Researcher: The target is a PaaI family thioesterase from Acidocella sp.

Target sequence: MNEADFAALRGAILALPYVRMLGFDITREDGDLRGQLPFAERLIGNPLVPALHGGVVAALLHFTAAAQVMREARMARLPRVFTCTIEYLASPDLRDSYASASIVTRTRRFANVRVSAWQPHSGKTIAAATMQFLTGQMD

Starting binder sequence: GHYRITFDLDPEDPTVTIENASPEVKEKFAPLLRFLASQNGGSDPEAYYQRLKARFEEAFEEASQ

Here is the predicted structure of the unmutated complex.
Amino acid sequence: MNEADFAALRGAILALPYVRMLGFDITREDGDLRGQLPFAERLIGNPLVPALHGGVVAALLHFTAAAQVMREARMARLPRVFTCTIEYLASPDLRDSYASASIVTRTRRFANVRVSAWQPHSGKTIAAATMQFLTGQMD
Amino acid sequence: GHYRITFDLDPEDPTVTIENASPEVKEKFAPLLRFLASQNGGSDPEAYYQRLKARFEEAFEEASQ
Repeated sequence: MNEADFAALRGAILALPYVRMLGFDITREDGDLRGQLPFAERLIGNPLVPALHGGVVAALLHFTAAAQVMREARMARLPRVFTCTIEYLASPDLRDSYASASIVTRTRRFANVRVSAWQPHSGKTIAAATMQFLTGQMD
Repeated sequence: GHYRITFDLDPEDPTVTIENASPEVKEKFAPLLRFLASQNGGSDPEAYYQRLKARFEEAFEEASQ
């Protein structure tokens, strides 16, 4: 993926107000895409339980997976998810989180994606998901 | 302790299943649900959001018992 294509992909994702509110970003790491969710206090779920909100972890997984589909299927727009199963594997600490995704199967119409999220400070894998996206033959 | 959420975002009738829930599952999912509805709700994303939210709350209630 060249720099112009990556910039366009990142720009399409960061254009979403929800993405900007989260502070989510996509980077390239040695030719791969990596989702980033820097910690911020607005991401805390219950103030009595020091953990990130499950919904923001789901969003980290979603946008990382969507970005990988956009790259692999050469899509200019965010693909639509139609099924998603998320497993919450460990309580997410109040730290930065990252995610990466891989395409399990792709057709001209669909992509099946496996995505996982982790926190490097503890080595925890905090969540994983399988998602199915529509990939361009919508008509 | 882990838990699982499954979304089926059918344009006509979304479903949500939650397994092995804990109390924190219910909190603050609304922005994610609104985003999913914006993508899958077709001509009436607000109506879709309300259905999806209702399904989420029902799934959470059943899983929390």

Modeller: The structures and binding effects are all computed, not measured, and could be mistaken.

Researcher: Is Leu36Ser likely to make the binder stickier toward the target?

Modeller: No, likely less sticky. Leu36, in the binder's first helix, only grazes the target's His62 and Val81, and serine makes no steady contact. The binder's Leu32 gains a contact with target Ala58, while its Glu27 loses one with target His53. Leucine's greasy bulk may help support the helix.

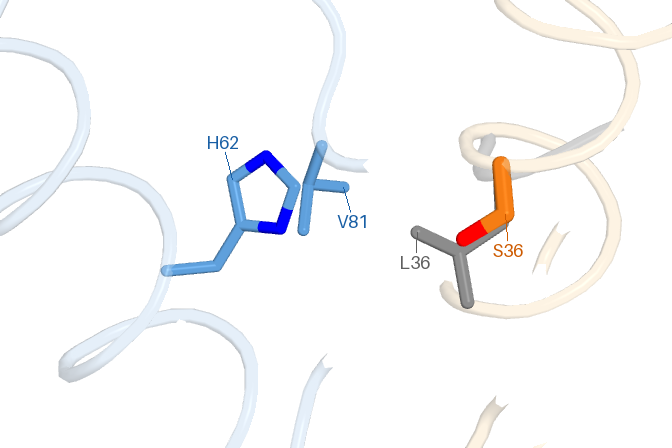
Leu36Ser near His62 and Val81, with the old side chain gray, the new one orange and target residues blue. Throughout, dashed lines are the polar contacts of just the one model drawn; some don't hold up in repeat predictions, and the text doesn't count them.

Researcher: With Lys28Phe, does the binder become less sticky?

Modeller: No, it is predicted to be about equally sticky. This first-helix position keeps its backbone hydrogen bond to the target's His53, and the new ring rests against that histidine. The binder's Glu27 loses its own His53 contact, so one may simply substitute for the other.

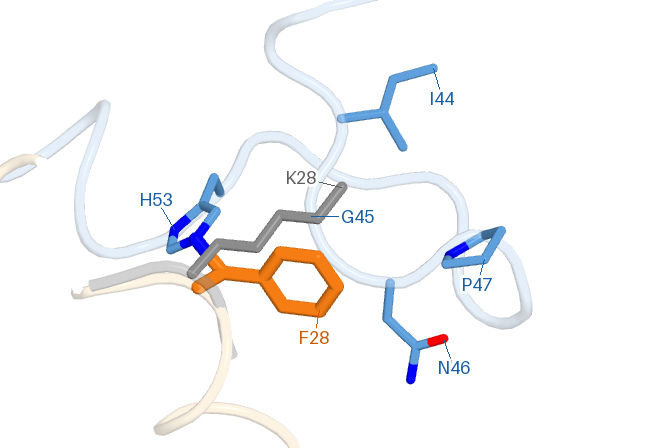
Lys28Phe near the target's Gly45, Asn46 and His53.

Researcher: Would Asp8Asn disrupt binding?

Modeller: No, binding looks undisturbed in the prediction. Both residues, in the binder's first strand, only brush the target's Phe82 and Thr83, so the negative charge seems to matter little.

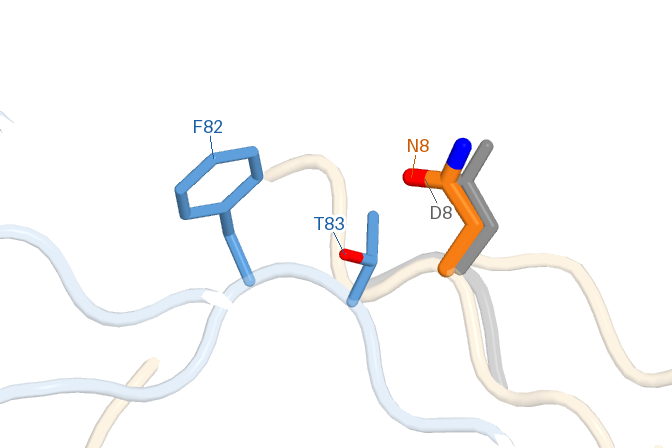
Asp8Asn beside the target's Phe82 and Thr83.

Researcher: Good or bad for binding: Leu32Tyr?

Modeller: Good, by the prediction, and this mutant becomes the parent. Leu32, in the first helix, offers a backbone hydrogen bond to the target's Tyr18. Tyrosine keeps it, lies against the target's Tyr18, Ala58, Ala59 and His62, and hydrogen-bonds to His62. A larger ring with a polar tip probably suits this patch, where small alanines leave room beside a histidine. The binder's His2 also gains a hydrogen bond to the backbone of target Leu89.

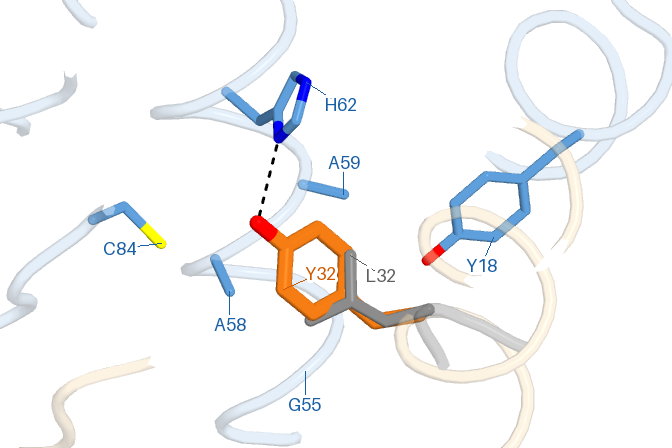
Leu32Tyr among the target's Tyr18, Ala58, Ala59 and His62.

Researcher: Is Arg55Lys likely to make the binder stickier?

Modeller: No, likely unchanged from the new parent. This position in the binder's second helix stays positively charged, and neither residue has a lasting contact with the target.

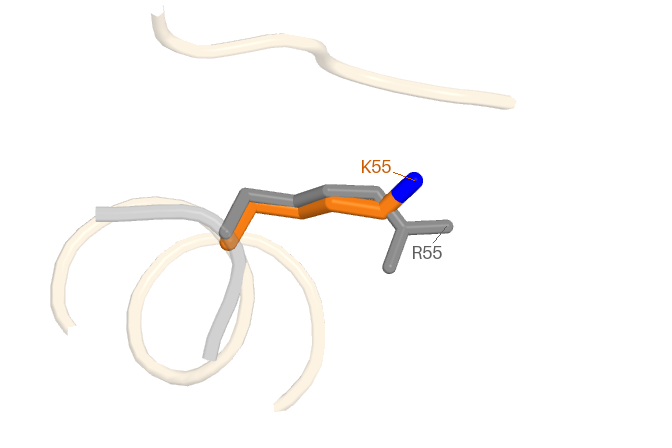
Arg55Lys, with no target residue close enough to be drawn.

Researcher: Does the Pro31Glu mutant become less sticky?

Modeller: No, it is expected to be about as sticky. Proline and glutamate both lean on the target's Tyr18 from the first helix, so that contact apparently doesn't require the proline ring.

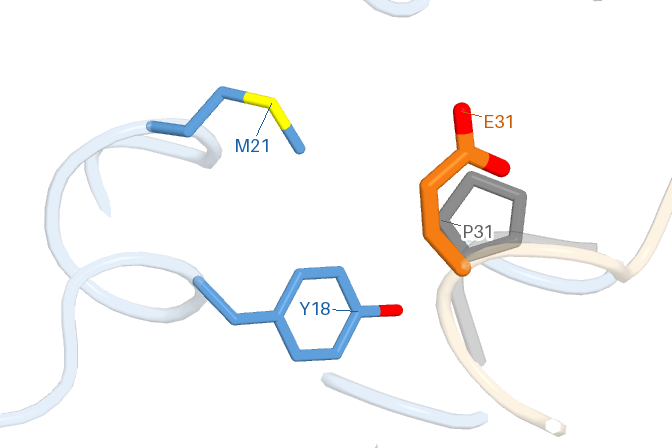
Pro31Glu near the target's Tyr18 and Met21.

Researcher: Would Asn40Tyr disrupt binding?

Modeller: No, predicted binding holds steady. Asn40, late in the first helix, touches the target's Arg80. Tyrosine instead meets the target's Val81 and Phe82 and hydrogen-bonds to the Val81 backbone, while the binder's Gln39 picks up Arg80 and also bonds to that backbone. The rearrangement brings no clear advantage, so Asn40 stays.

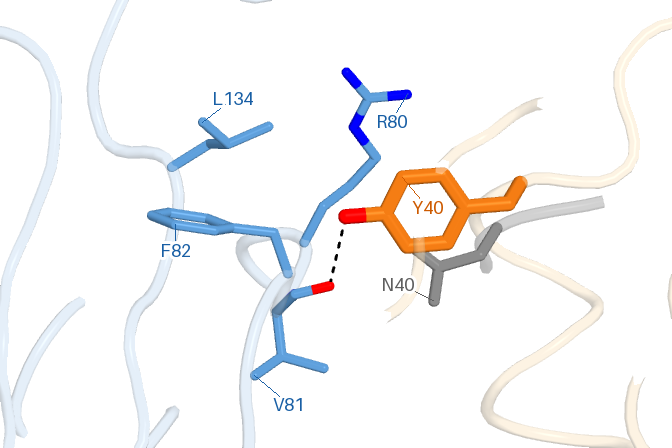
Asn40Tyr near the target's Arg80, Val81 and Phe82.

Researcher: Good or bad for binding: Leu9Met?

Modeller: Neither, as modelled. In the loop after the binder's first strand, methionine keeps leucine's backbone hydrogen bond and packing with the target's Phe82, but gives up Val81. The binder's Lys28 gains target Gly45, and its Asn40 loses target Arg80. Either hydrophobic side chain seems adequate.

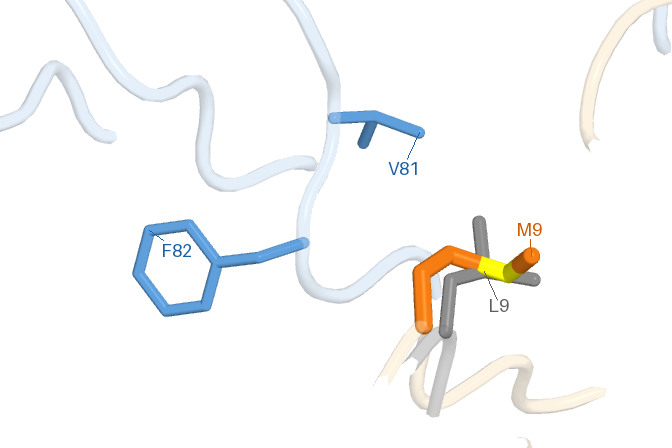
Leu9Met beside the target's Val81 and Phe82.

Researcher: Is Asp8Leu likely to make the binder stickier?

Modeller: No, likely about the same. Leucine settles against the target's Thr83, which aspartate only skims, but that extra packing appears to be worth little.

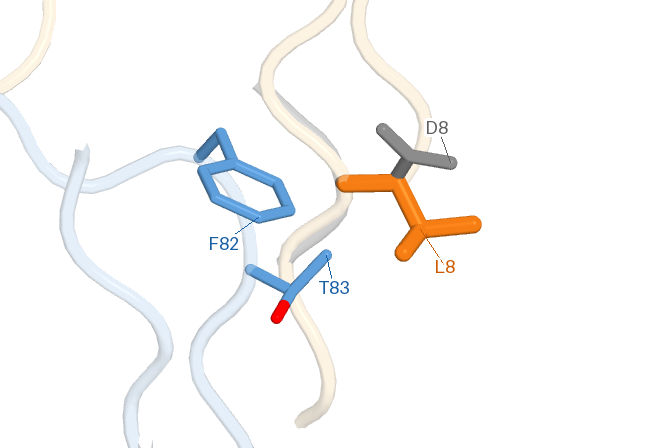
Asp8Leu beside the target's Phe82 and Thr83.

Researcher: With Phe29Tyr, does the binder become less sticky?

Modeller: No, it is predicted to become stickier, and this is now the parent, carrying Tyr32 as well. The first-helix ring still lies over the target's His53, Gly54 and Gly55, where the glycines allow a close approach. Tyrosine adds a hydrogen bond to the target's Tyr88, so its hydroxyl plausibly anchors a ring that already fits. Nearby, the binder's Glu24 gains a hydrogen bond to the backbone of target Gly54, and its Val25 and Lys28 meet target Asn46 and Gly45, respectively. These may contribute too.

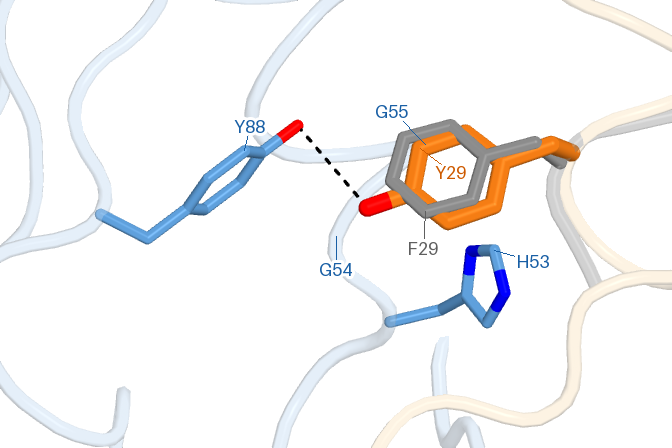
Phe29Tyr with the target's His53, Gly54, Gly55 and Tyr88.

Researcher: Would Gly1Lys disrupt binding?

Modeller: No, computed binding is much the same as the parent's. Neither residue at the binder's N-terminus engages the target steadily, so the added charge seems to find no partner.

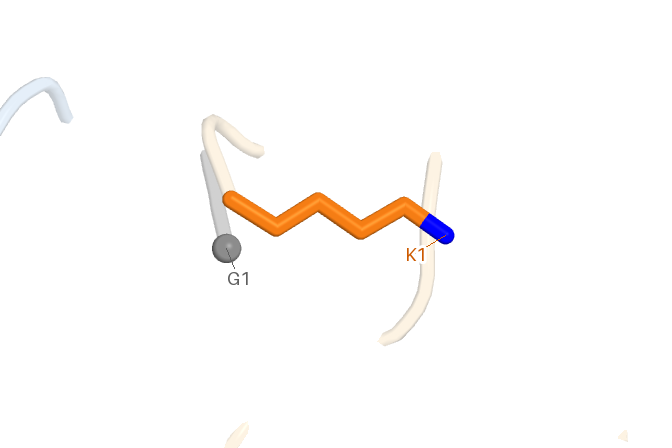
Gly1Lys, with no target residue near enough to be shown.

Researcher: Good or bad for binding: Tyr3Gln?

Modeller: Neither, according to the prediction. In the first strand, glutamine preserves both the backbone hydrogen bond and the packing with the target's Tyr88, although the binder's Val25 loses target Asn46. Strand pairing probably matters more here than an aromatic ring.

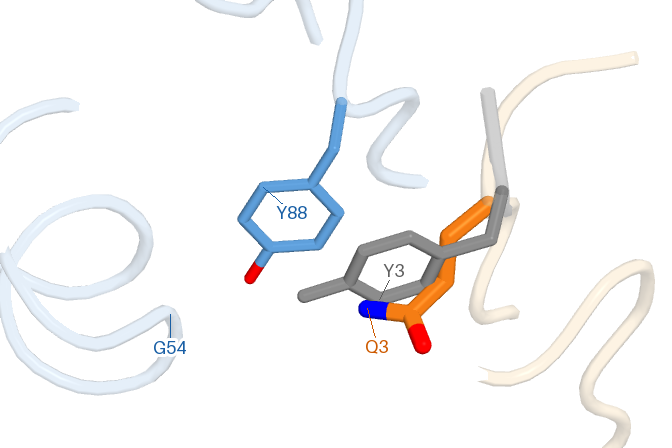
Tyr3Gln near the target's Gly54 and Tyr88.

Researcher: Is Phe35Trp likely to make the binder stickier?

Modeller: No, likely unchanged. Phe35, in the first helix, nestles among the target's Tyr18, His62, Phe63 and Leu78. Tryptophan keeps them all, reaches target Leu16 and hydrogen-bonds to His62. However, the binder's Tyr32 stops packing against Tyr18, which may offset the gains.

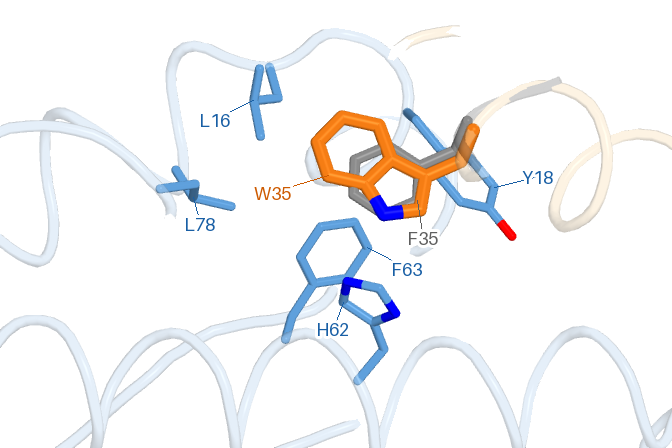
Phe35Trp among the target's Leu16, Tyr18, His62, Phe63 and Leu78.

Researcher: Does the Pro31Leu mutant become less sticky?

Modeller: Yes, it is predicted to be less sticky. Leucine still touches the target's Tyr18, but the binder's Tyr32 no longer packs against it. The binder's Glu24 and Val25 also lose their links to target Gly54 and Asn46. Since glutamate is tolerated here, albeit in an earlier parent, losing proline is unlikely to be the whole cause. Leucine's branched bulk may shift how the helix sits.

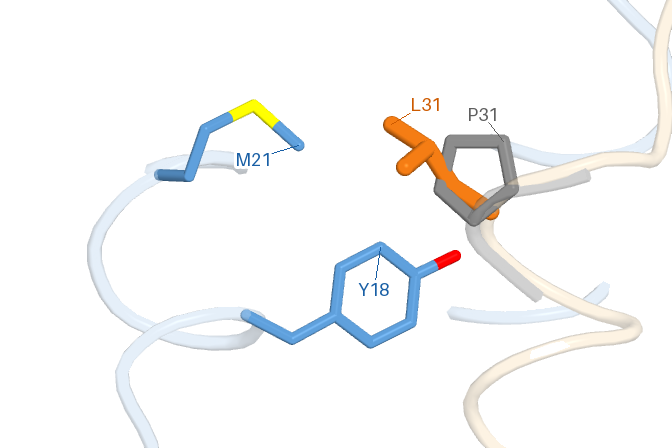
Pro31Leu near the target's Tyr18 and Met21.

Researcher: Would Asp8Gln disrupt binding?

Modeller: No, it looks undisturbed in the model. Glutamine forms a hydrogen bond to the target's Thr83 that aspartate lacks, without evident benefit. Together with asparagine and leucine, that suggests a permissive position.

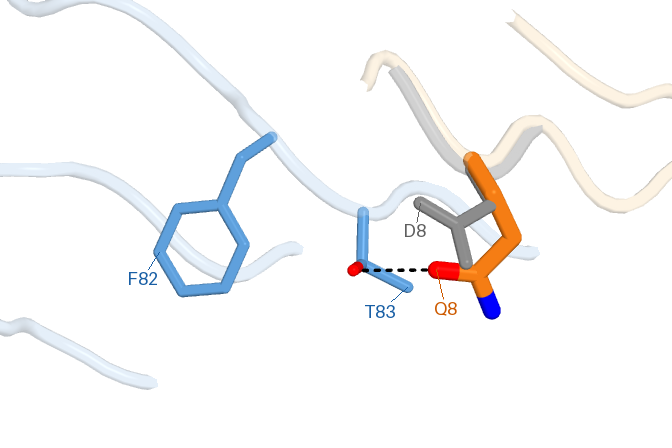
Asp8Gln beside the target's Phe82 and Thr83.

Researcher: Good or bad for binding: Phe7Asn?

Modeller: Bad, with a large predicted loss. Asparagine keeps this first-strand position's backbone hydrogen bond and packing with the target's Cys84, so the local contacts don't explain the drop. Farther off, the binder's Glu24 and Val25 lose target Gly54 and Asn46. My inference is that the phenyl ring supplies hydrophobic bulk that steadies the binder against the target, which a small polar amide cannot do.

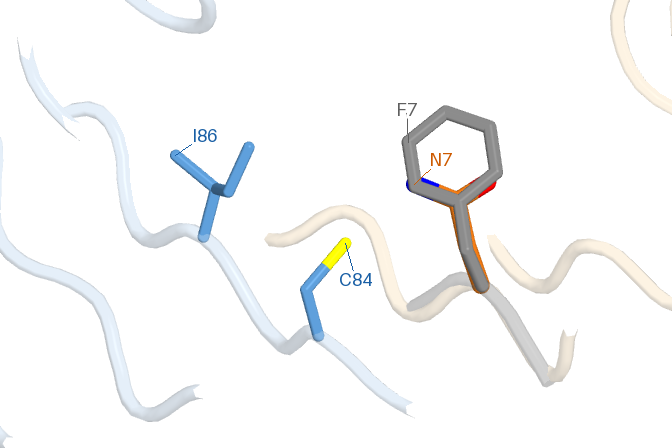
Phe7Asn near the target's Cys84 and Ile86.

Researcher: Which design is best overall?

Modeller: The Phe29Tyr/Leu32Tyr mutant, which is predicted to bind better than the starting design, with a confidently modelled interface.

Final binder sequence: GHYRITFDLDPEDPTVTIENASPEVKEKYAPYLRFLASQNGGSDPEAYYQRLKARFEEAFEEASQ

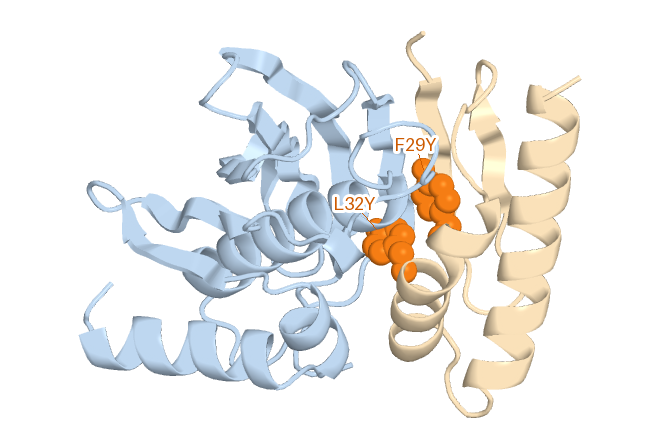
The final complex, with the target pale blue, the binder pale orange and the Phe29Tyr/Leu32Tyr side chains as orange spheres.

Researcher: What does this target want from a binder?

Modeller: The predictions favor a strand paired with the target's own, alongside a helix bearing aromatic rings. The binder's residues 3, 5, 7 and 9 make backbone hydrogen bonds to the target's Tyr88, Ile86, Cys84 and Phe82, respectively. The binder's Arg4 adds a salt bridge to target Glu87 and its Thr6 a hydrogen bond to target Thr85, though neither is varied here. Position 7 appears to need a large hydrophobic side chain, while 9 accepts leucine or methionine and 3 tolerates glutamine.

On the binder's helix, the predictions favor tyrosines that both pack and hydrogen-bond: one at 29, covering the target's Gly54 and Gly55 and reaching Tyr88, and one at 32, covering its Ala58 and Ala59 and reaching His62. Either phenylalanine or tryptophan suits 35, beside the target's Tyr18 and Phe63.

The replacements to avoid are asparagine at 7 above all, serine at 36 and leucine at 31, where proline or glutamate serves. Those at binder positions 1, 8, 28, 40 and 55 make little predicted difference, even where they add a contact.